The target was the Arf guanine nucleotide exchange factor SYT1 of Saccharomyces cerevisiae.

Target sequence: SRRSSSIVNALSSFVNLRSSSLSSSRQQHLQQQQQLQQKLDVSLEDLPPVPAPEFSDSCKDFLIKLAPYGKFIGIILTEKDDEFKKNCLNYLLTNCFEFKNDPLDIALRKLLMFLELPKETQQIDRLIMAFSFAYYKAQKSYSKKKGIECPWSNADQVYFIAFSLLMLHTDYFNPNNKSKMTKHDFVDLVHNDKYSGGNEIPMAVLTYFYENVTAK

Starting antibody Fv, with heavy (HC) and light (LC) chains each numbered sequentially: VH: QVQLQESGAGLVKPSETLSLTCGVAGGSFSGYYLSWIRQPPGKGLEWIGEIYHSGSISYNPSLKSRVTISVDTSKSQFSLKLSSVTAADTAVYYCARGHYDYFSGHRPFDSWGQGTLVTVSS VL: DIQMTQSPSILSASVGDRVTITCRASQSISSWLAWYQQKPGKAPTLVIYKASKLESGVPSRFSGTESGTEFTLTISSLQPDDFATYYCQQYVSWPLTFGQGTKLEIK

The two are predicted to dock like this:
Amino acid sequence: SRRSSSIVNALSSFVNLRSSSLSSSRQQHLQQQQQLQQKLDVSLEDLPPVPAPEFSDSCKDFLIKLAPYGKFIGIILTEKDDEFKKNCLNYLLTNCFEFKNDPLDIALRKLLMFLELPKETQQIDRLIMAFSFAYYKAQKSYSKKKGIECPWSNADQVYFIAFSLLMLHTDYFNPNNKSKMTKHDFVDLVHNDKYSGGNEIPMAVLTYFYENVTAK
Amino acid sequence: QVQLQESGAGLVKPSETLSLTCGVAGGSFSGYYLSWIRQPPGKGLEWIGEIYHSGSISYNPSLKSRVTISVDTSKSQFSLKLSSVTAADTAVYYCARGHYDYFSGHRPFDSWGQGTLVTVSS
Amino acid sequence: DIQMTQSPSILSASVGDRVTITCRASQSISSWLAWYQQKPGKAPTLVIYKASKLESGVPSRFSGTESGTEFTLTISSLQPDDFATYYCQQYVSWPLTFGQGTKLEIK
Repeated sequence: SRRSSSIVNALSSFVNLRSSSLSSSRQQHLQQQQQLQQKLDVSLEDLPPVPAPEFSDSCKDFLIKLAPYGKFIGIILTEKDDEFKKNCLNYLLTNCFEFKNDPLDIALRKLLMFLELPKETQQIDRLIMAFSFAYYKAQKSYSKKKGIECPWSNADQVYFIAFSLLMLHTDYFNPNNKSKMTKHDFVDLVHNDKYSGGNEIPMAVLTYFYENVTAK
Repeated sequence: QVQLQESGAGLVKPSETLSLTCGVAGGSFSGYYLSWIRQPPGKGLEWIGEIYHSGSISYNPSLKSRVTISVDTSKSQFSLKLSSVTAADTAVYYCARGHYDYFSGHRPFDSWGQGTLVTVSS
Repeated sequence: DIQMTQSPSILSASVGDRVTITCRASQSISSWLAWYQQKPGKAPTLVIYKASKLESGVPSRFSGTESGTEFTLTISSLQPDDFATYYCQQYVSWPLTFGQGTKLEIK
């Protein structure tokens, strides 16, 4: 599987940046939760039981109920294949993040600065897929407004590259890895996948991503 | 407008090292990549390798064991060395520039030097 | 390596003719295909980039199209200045590769 459990552990080190792009009210709720969690160094199991959605809850209503859970909101919304929680995740990513001016590597860093990456492979898949859809939509809309060609063909392509960047980061910064992925290895990885459109992305673009991801 | 100009010895003995320099004048280096391309007399074009503004280098695998590309940013110079040359390395050598901008697109070689013939002969 | 195969190798034509040069990629390269014109003793010059976009200063009689892995360069009404050798080139993957060339000759 392209999404192994070792990816989960290494990607936790990827997420140590903050974002100032959230709306003021949502920023306030998330900031309070993040400050409490930083002080206490808590895990999800240490927090009160996660509330179930009520019949009348909108996505916004439920997200407000989840605010005390801070960085764990992504884990909670991806725990099961649940249409309502999927809609709430989409709402969060569309309304609380700004991706339109960002190259994909920067947008992914923003996401992981505020949301802890799940450990379970199926949850990672749901989170990154939702991110990729929100990112693609923002980029396509921005490109249309500016009268320029969108750099992405579709959300699946974004998903494949986003996941490839996570794999690259995990591989490159794993101290136990004797043979790190080279620039050429990364380009080959992406170009060998013909079904997600990775083979359509020029090596120059992939070089840009490689250098930015490995430049710490 | 960017201007590219190749220089170096036009005659190189077999088994020695071919050494060329490309002077880069005008324009910003940001967002550009510089390549060496060669053309044997009467034949087609072969990409040798390239360097990105970041310093990242890529070589044609067919030549990788013998080729070195480097840049001297203080002199705005882009260099090629090809070791252990034979008559098969006789060609016109070009430096060329491409451009990459993540949001505005990727362009191929839109600027070429005039080329310099290097003959490998005893 | 992505191989670029041009046809024909030599094309004889008269001024005023519509001519078409074909280039096939051995695998998908999306639209990352360029066409160059090269006159004897001169460096190549860019004619078409991104399969179909005309480089600045190139006459509008030049055009490029694509279908799958097949790319064409068309000159709608050949002029004396157009007799040259034409190369296609993919710029999606390393190593960058050129077609073998098409020499366009006066009949």

All structures were computed rather than measured, and every effect on binding is a prediction drawn from them.

For the first candidate, HC F103T with LC S30Y, the predicted outcome was no appreciable change in affinity. In the starting design, which served as the reference, HC Phe103 lay against Asn101 and Pro103 in a target loop. The smaller threonine gave up this packing and only grazed the target's Ile148 and Glu149, while the adjacent HC Tyr102 lost its hydrogen bonds to target Tyr135 and Trp152. In CDR-L1, LC Tyr30 kept the serine's contact with target Glu200 and added packing and a hydrogen bond to Asn199. Gains on one chain may have offset losses on the other, and neither mutation was kept.

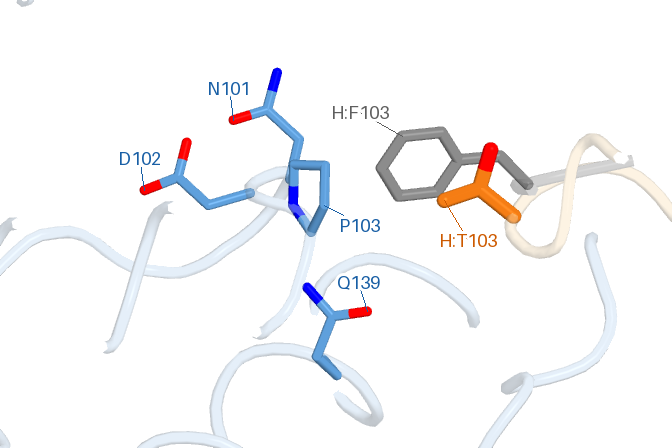
HC F103T beside target Asn101, Asp102, Pro103 and Gln139, with the old side chain in gray, the new one in orange and target residues in blue. The close-ups each come from a single predicted structure, whose polar contacts are dashed; a bond that most other predictions lack is treated as absent in the text.

Adding HC Y102I and HC H106F, both in CDR-H3, was expected to make binding far weaker. In the reference, HC Tyr102 rested on target Pro103 and Phe209 and hydrogen-bonded to Tyr135 and Trp152, while HC His106 lay against target Pro202 and Ala204. The mutant could not be placed reliably on the target. Isoleucine has neither a ring nor a hydroxyl, so removing the tyrosine was a plausible cause, although the phenylalanine may have contributed. The reference stood.

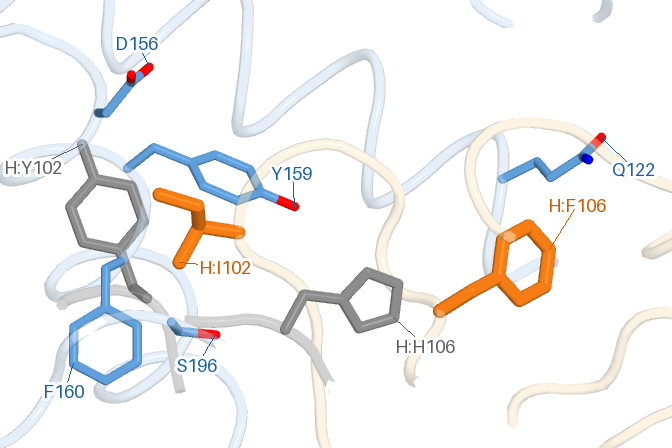
HC Y102I and HC H106F, with the reference binder laid onto the new pose, near target Gln122, Asp156, Tyr159, Phe160 and Ser196.

With the changes HC Y100I and HC F103Y, the binder's modelled hold on the target was neither tighter nor looser. HC Ile100 covered target Ala204 and Tyr208 as the tyrosine had, suggesting that an aliphatic side chain could serve against this helix. HC Tyr103 stayed on the target loop that phenylalanine had occupied and added hydrogen bonds to the backbone of Asn101 and Asp102. Elsewhere, HC His53 gained a hydrogen bond to target Tyr208, but those from HC Ser58 to target Lys183 and from HC Tyr102 to target Trp152 disappeared. The pair was not retained.

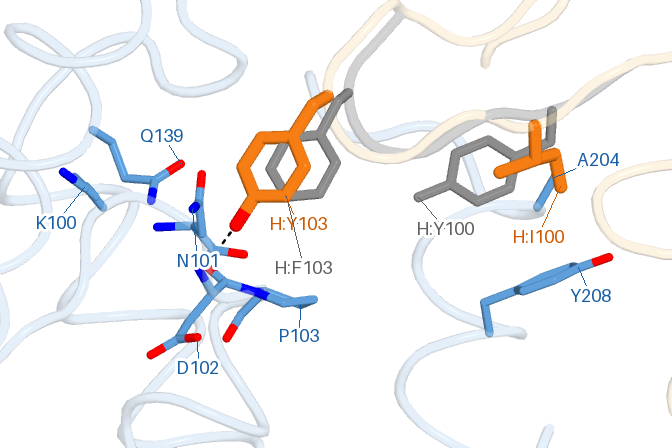
HC Y100I and HC F103Y among target residues including Asn101, Asp102, Pro103, Ala204 and Tyr208.

For HC F103W with LC V92N, the predicted outcome was a gain of affinity. HC Trp103 left the target's Asn101 and Pro103 for a different patch, formed by helical Gln139 and Tyr142 and loop residues Ile148 and Pro151. A broad indole ring suits such a largely nonpolar surface. Beside it, HC Tyr102 gained a hydrogen bond to target Gln139. In CDR-L3, LC Asn92 exchanged the valine's main-chain hydrogen bond with target Met203 for one from its own backbone to target His191. LC Trp32 lost its bond to the backbone of target Glu200, and LC Lys50 its salt bridge with target Glu149. The new packing may have outweighed these losses, but neither mutation was tested alone. Both passed into the new reference.

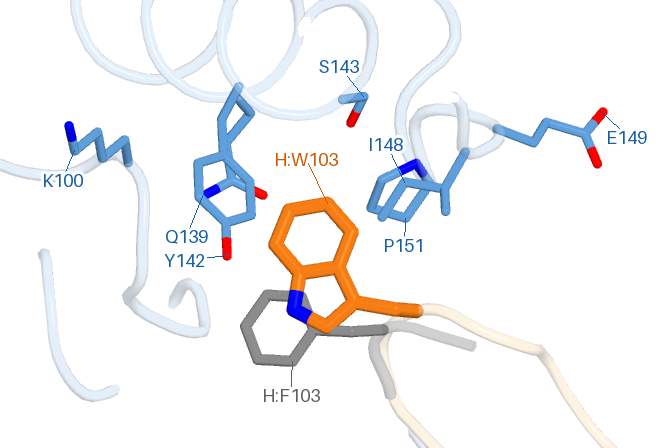
HC F103W with target residues including Gln139, Tyr142, Ser143, Ile148 and Pro151.

Introducing HC I57N was predicted to leave binding much the same. This CDR-H2 position bonded to target Lys183 through its backbone, and asparagine preserved that bond, which probably explained why a polar side chain could replace a nonpolar one. HC Ser54 gained a hydrogen bond to target Glu211, while HC Tyr52 lost its packing on target Ala204. The mutation was set aside.

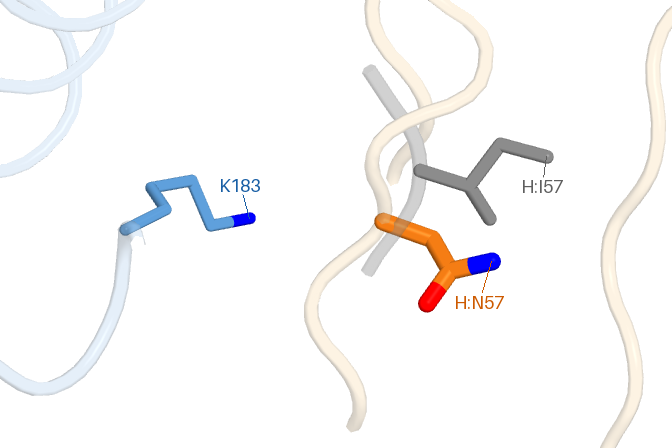
HC I57N beside target Lys183.

The change LC S93F had no clear effect on the computed hold. In the reference, this CDR-L3 serine only brushed target Met203, whereas phenylalanine lay against target His191. Small gains and losses accompanied it, including a new hydrogen bond from LC Ser28 to target Asn199 and the loss of HC Tyr52 packing on target Thr207. The added ring apparently brought no net benefit, and serine was kept.

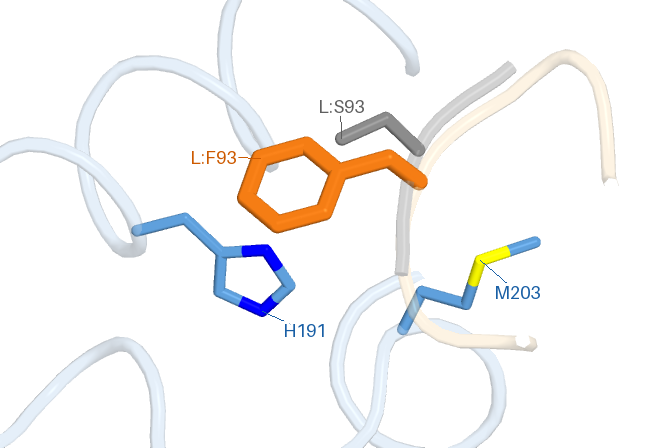
LC S93F beside target His191 and Met203.

For LC S30R, the prediction was a large loss of affinity. The serine sat at the rim of the interface, scarcely reaching target Asn199, and with arginine no trustworthy binding arrangement emerged. A positive charge might have seemed suitable near target Glu200, but the long side chain may have been hard to accommodate. The contacts did not establish a cause, and bulk alone was an unlikely one, since tyrosine had been tolerated here in a paired candidate. The reference was unchanged.

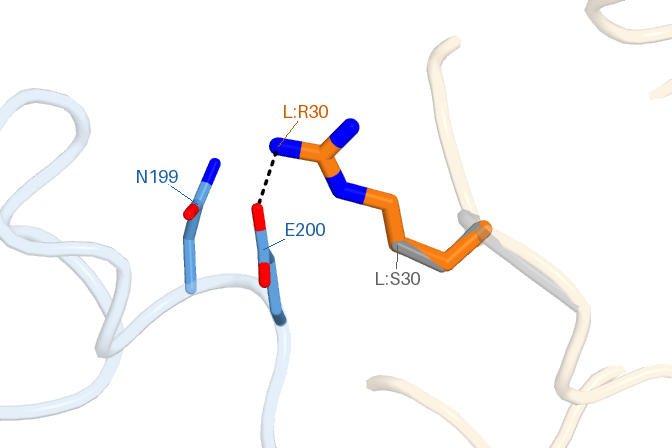
LC S30R, with the reference binder laid onto the new pose, near target Asn199 and Glu200.

Adding HC I57L was expected to make little difference to binding. Leucine lost the backbone hydrogen bond to target Lys183 and made only glancing contact with that residue and His184. As with asparagine, HC Ser54 gained a hydrogen bond to target Glu211, which may have compensated. Isoleucine remained in the reference.

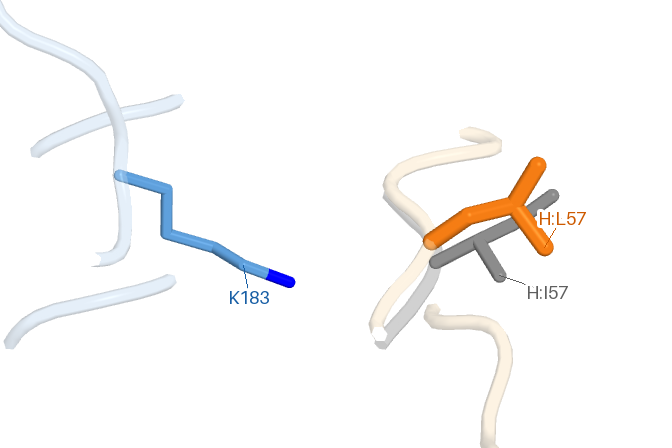
HC I57L beside target Lys183.

The change HC I57T tightened the binder's predicted hold on the target. Threonine made the same backbone hydrogen bond to target Lys183 as isoleucine, so its own contacts did not explain the gain. Target Glu211 acquired a hydrogen bond from HC Ser54 and lost one from HC Ser56. Farther away, LC Trp32 recovered its bond to the backbone of target Glu200, and LC Lys50 its salt bridge with target Glu149. Of the residues compared here, only threonine is both polar and beta-branched, a combination that may have helped the loop seat the binder. This candidate became the reference.

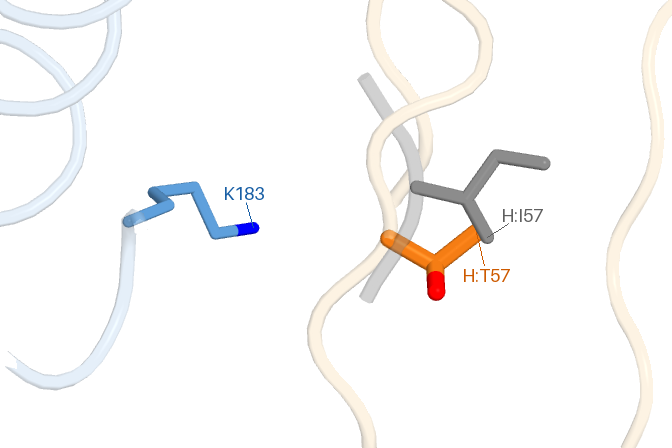
HC I57T beside target Lys183.

For HC H106W, the computed outcome was a large loss of affinity. The reference histidine lay against target Pro202 and Val205, where a loop leads into a helix. Tryptophan lost both contacts and rested on target Ala204 instead, suggesting that its fused rings were too large for the histidine's niche. New contacts elsewhere, including a hydrogen bond from HC Tyr33 to the backbone of target Ala204, did not make up the difference, and the mutation was rejected.

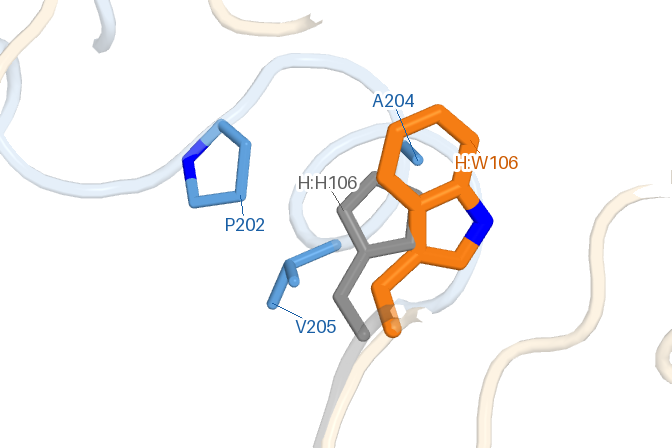
HC H106W with target Pro202, Ala204 and Val205.

Introducing HC H106V was predicted to weaken binding. Valine likewise exchanged target Pro202 and Val205 for Ala204, perhaps because a short, branched side chain could not span the surface that a flat ring had covered. In CDR-L3, LC Ser93 lost its packing on target Met203, and LC Trp94 its packing on target His184. The reference kept its histidine.

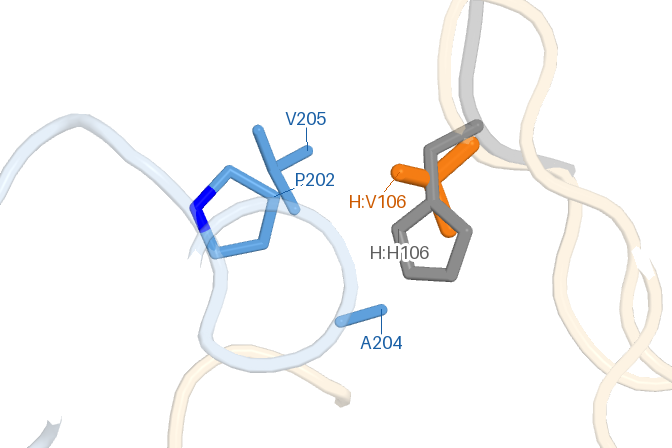
HC H106V with target Pro202, Ala204 and Val205.

With the change HC H106Y, the modelled hold on the target became tighter. Tyrosine preserved the histidine's contacts with target Pro202 and Val205 and also reached Ala204. Its single ring thus seemed to fit a surface that neither tryptophan nor valine had covered in full. HC Tyr102 also gained packing on target Trp152. HC Tyr33 bonded to the backbone of target Ala204 and HC Tyr52 met target Glu211, but both contacts had appeared with tryptophan too, so they were unlikely to be sufficient. The mutation was carried into the reference.

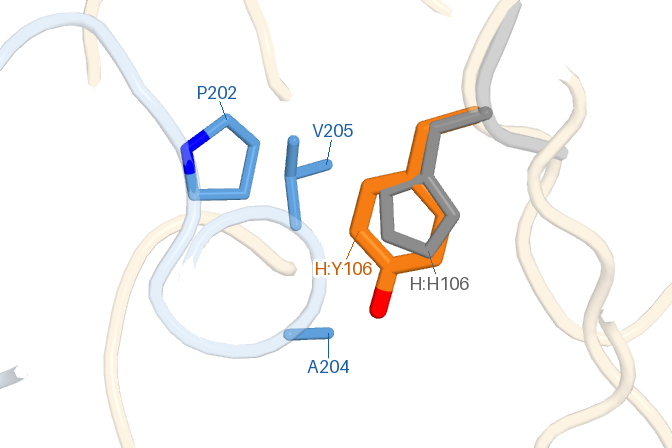
HC H106Y with target Pro202, Ala204 and Val205.

For HC Y102W with LC S30R, the predicted outcome was a severe loss of affinity. In the reference, HC Tyr102 was surrounded by target Pro103, Gln139, Pro151, Trp152 and Phe209 and hydrogen-bonded to Tyr135, Gln139 and Trp152, whereas LC Ser30 merely skirted target Glu200. The mutant's position on the target was too uncertain to interpret. Tryptophan may have disrupted the tyrosine's close-fitting site, but the arginine had been very damaging alone, so the tryptophan's share remained unknown. Neither mutation was adopted.

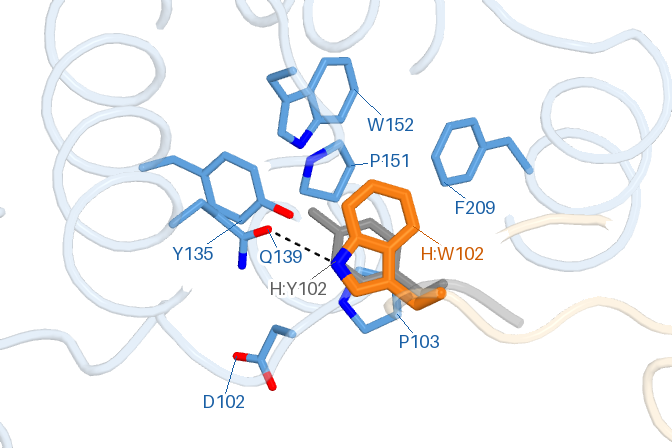
HC Y102W with target residues including Pro103, Tyr135, Gln139, Pro151, Trp152 and Phe209.

Adding LC Y91W and LC W94T, both in CDR-L3, was expected to make binding much weaker. LC Tyr91 had made only marginal contact with target Pro202, but LC Trp94 had spread across the target's helical residues Lys183, His184, Val187 and Met203. No dependable model of the mutant complex was obtained. Threonine was probably too small to cover that surface, although crowding by LC Trp91 could not be excluded. The pair was discarded.

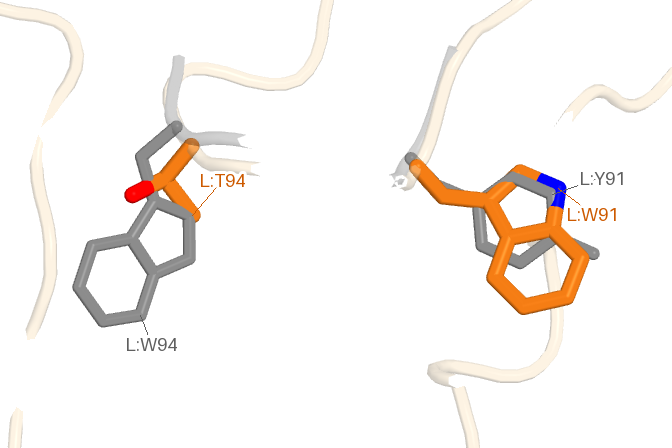
LC Y91W and LC W94T, with the reference binder laid onto the new pose.

The best design overall carried HC I57T, HC F103W, HC H106Y and LC V92N, and was predicted to bind far better than the starting Fv.

Final sequence: VH: QVQLQESGAGLVKPSETLSLTCGVAGGSFSGYYLSWIRQPPGKGLEWIGEIYHSGSTSYNPSLKSRVTISVDTSKSQFSLKLSSVTAADTAVYYCARGHYDYWSGYRPFDSWGQGTLVTVSS VL: DIQMTQSPSILSASVGDRVTITCRASQSISSWLAWYQQKPGKAPTLVIYKASKLESGVPSRFSGTESGTEFTLTISSLQPDDFATYYCQQYNSWPLTFGQGTKLEIK

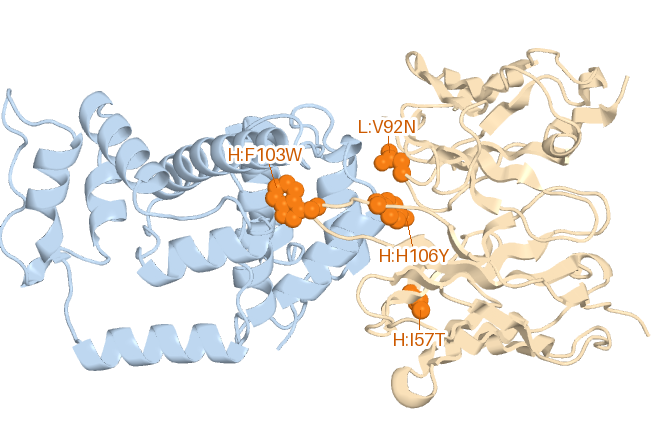
The whole final complex, with the target in pale blue, the binder in pale orange and the side chains that differ from the start as orange spheres.

Taken together, the predictions favored an aromatic CDR-H3 with each ring matched to its site. Tyrosine at HC 102 combined packing with hydrogen bonds to target Tyr135, Gln139 and Trp152, and tyrosine at HC 106 covered target Pro202, Ala204 and Val205. Tryptophan at HC 103, lying against target Tyr142 and Ile148, was favored jointly with asparagine at LC 92. In CDR-H2, threonine was preferred at HC 57, among serines that bonded to target Lys183 and Glu211. The light chain supplied broad rings, LC Trp32 on target Pro202 and LC Trp94 on target Val187 and Met203, while LC Lys50 and LC Lys53 paired with target Glu149.

The predictions argued against arginine at LC 30 and against tryptophan or valine at HC 106. Replacing HC Tyr102 or LC Trp94 also appeared risky, although that evidence came only from paired mutations. Extra rings at LC 30 and LC 93 added contacts without a predicted gain, suggesting that fit at the principal sites mattered more than a wider interface.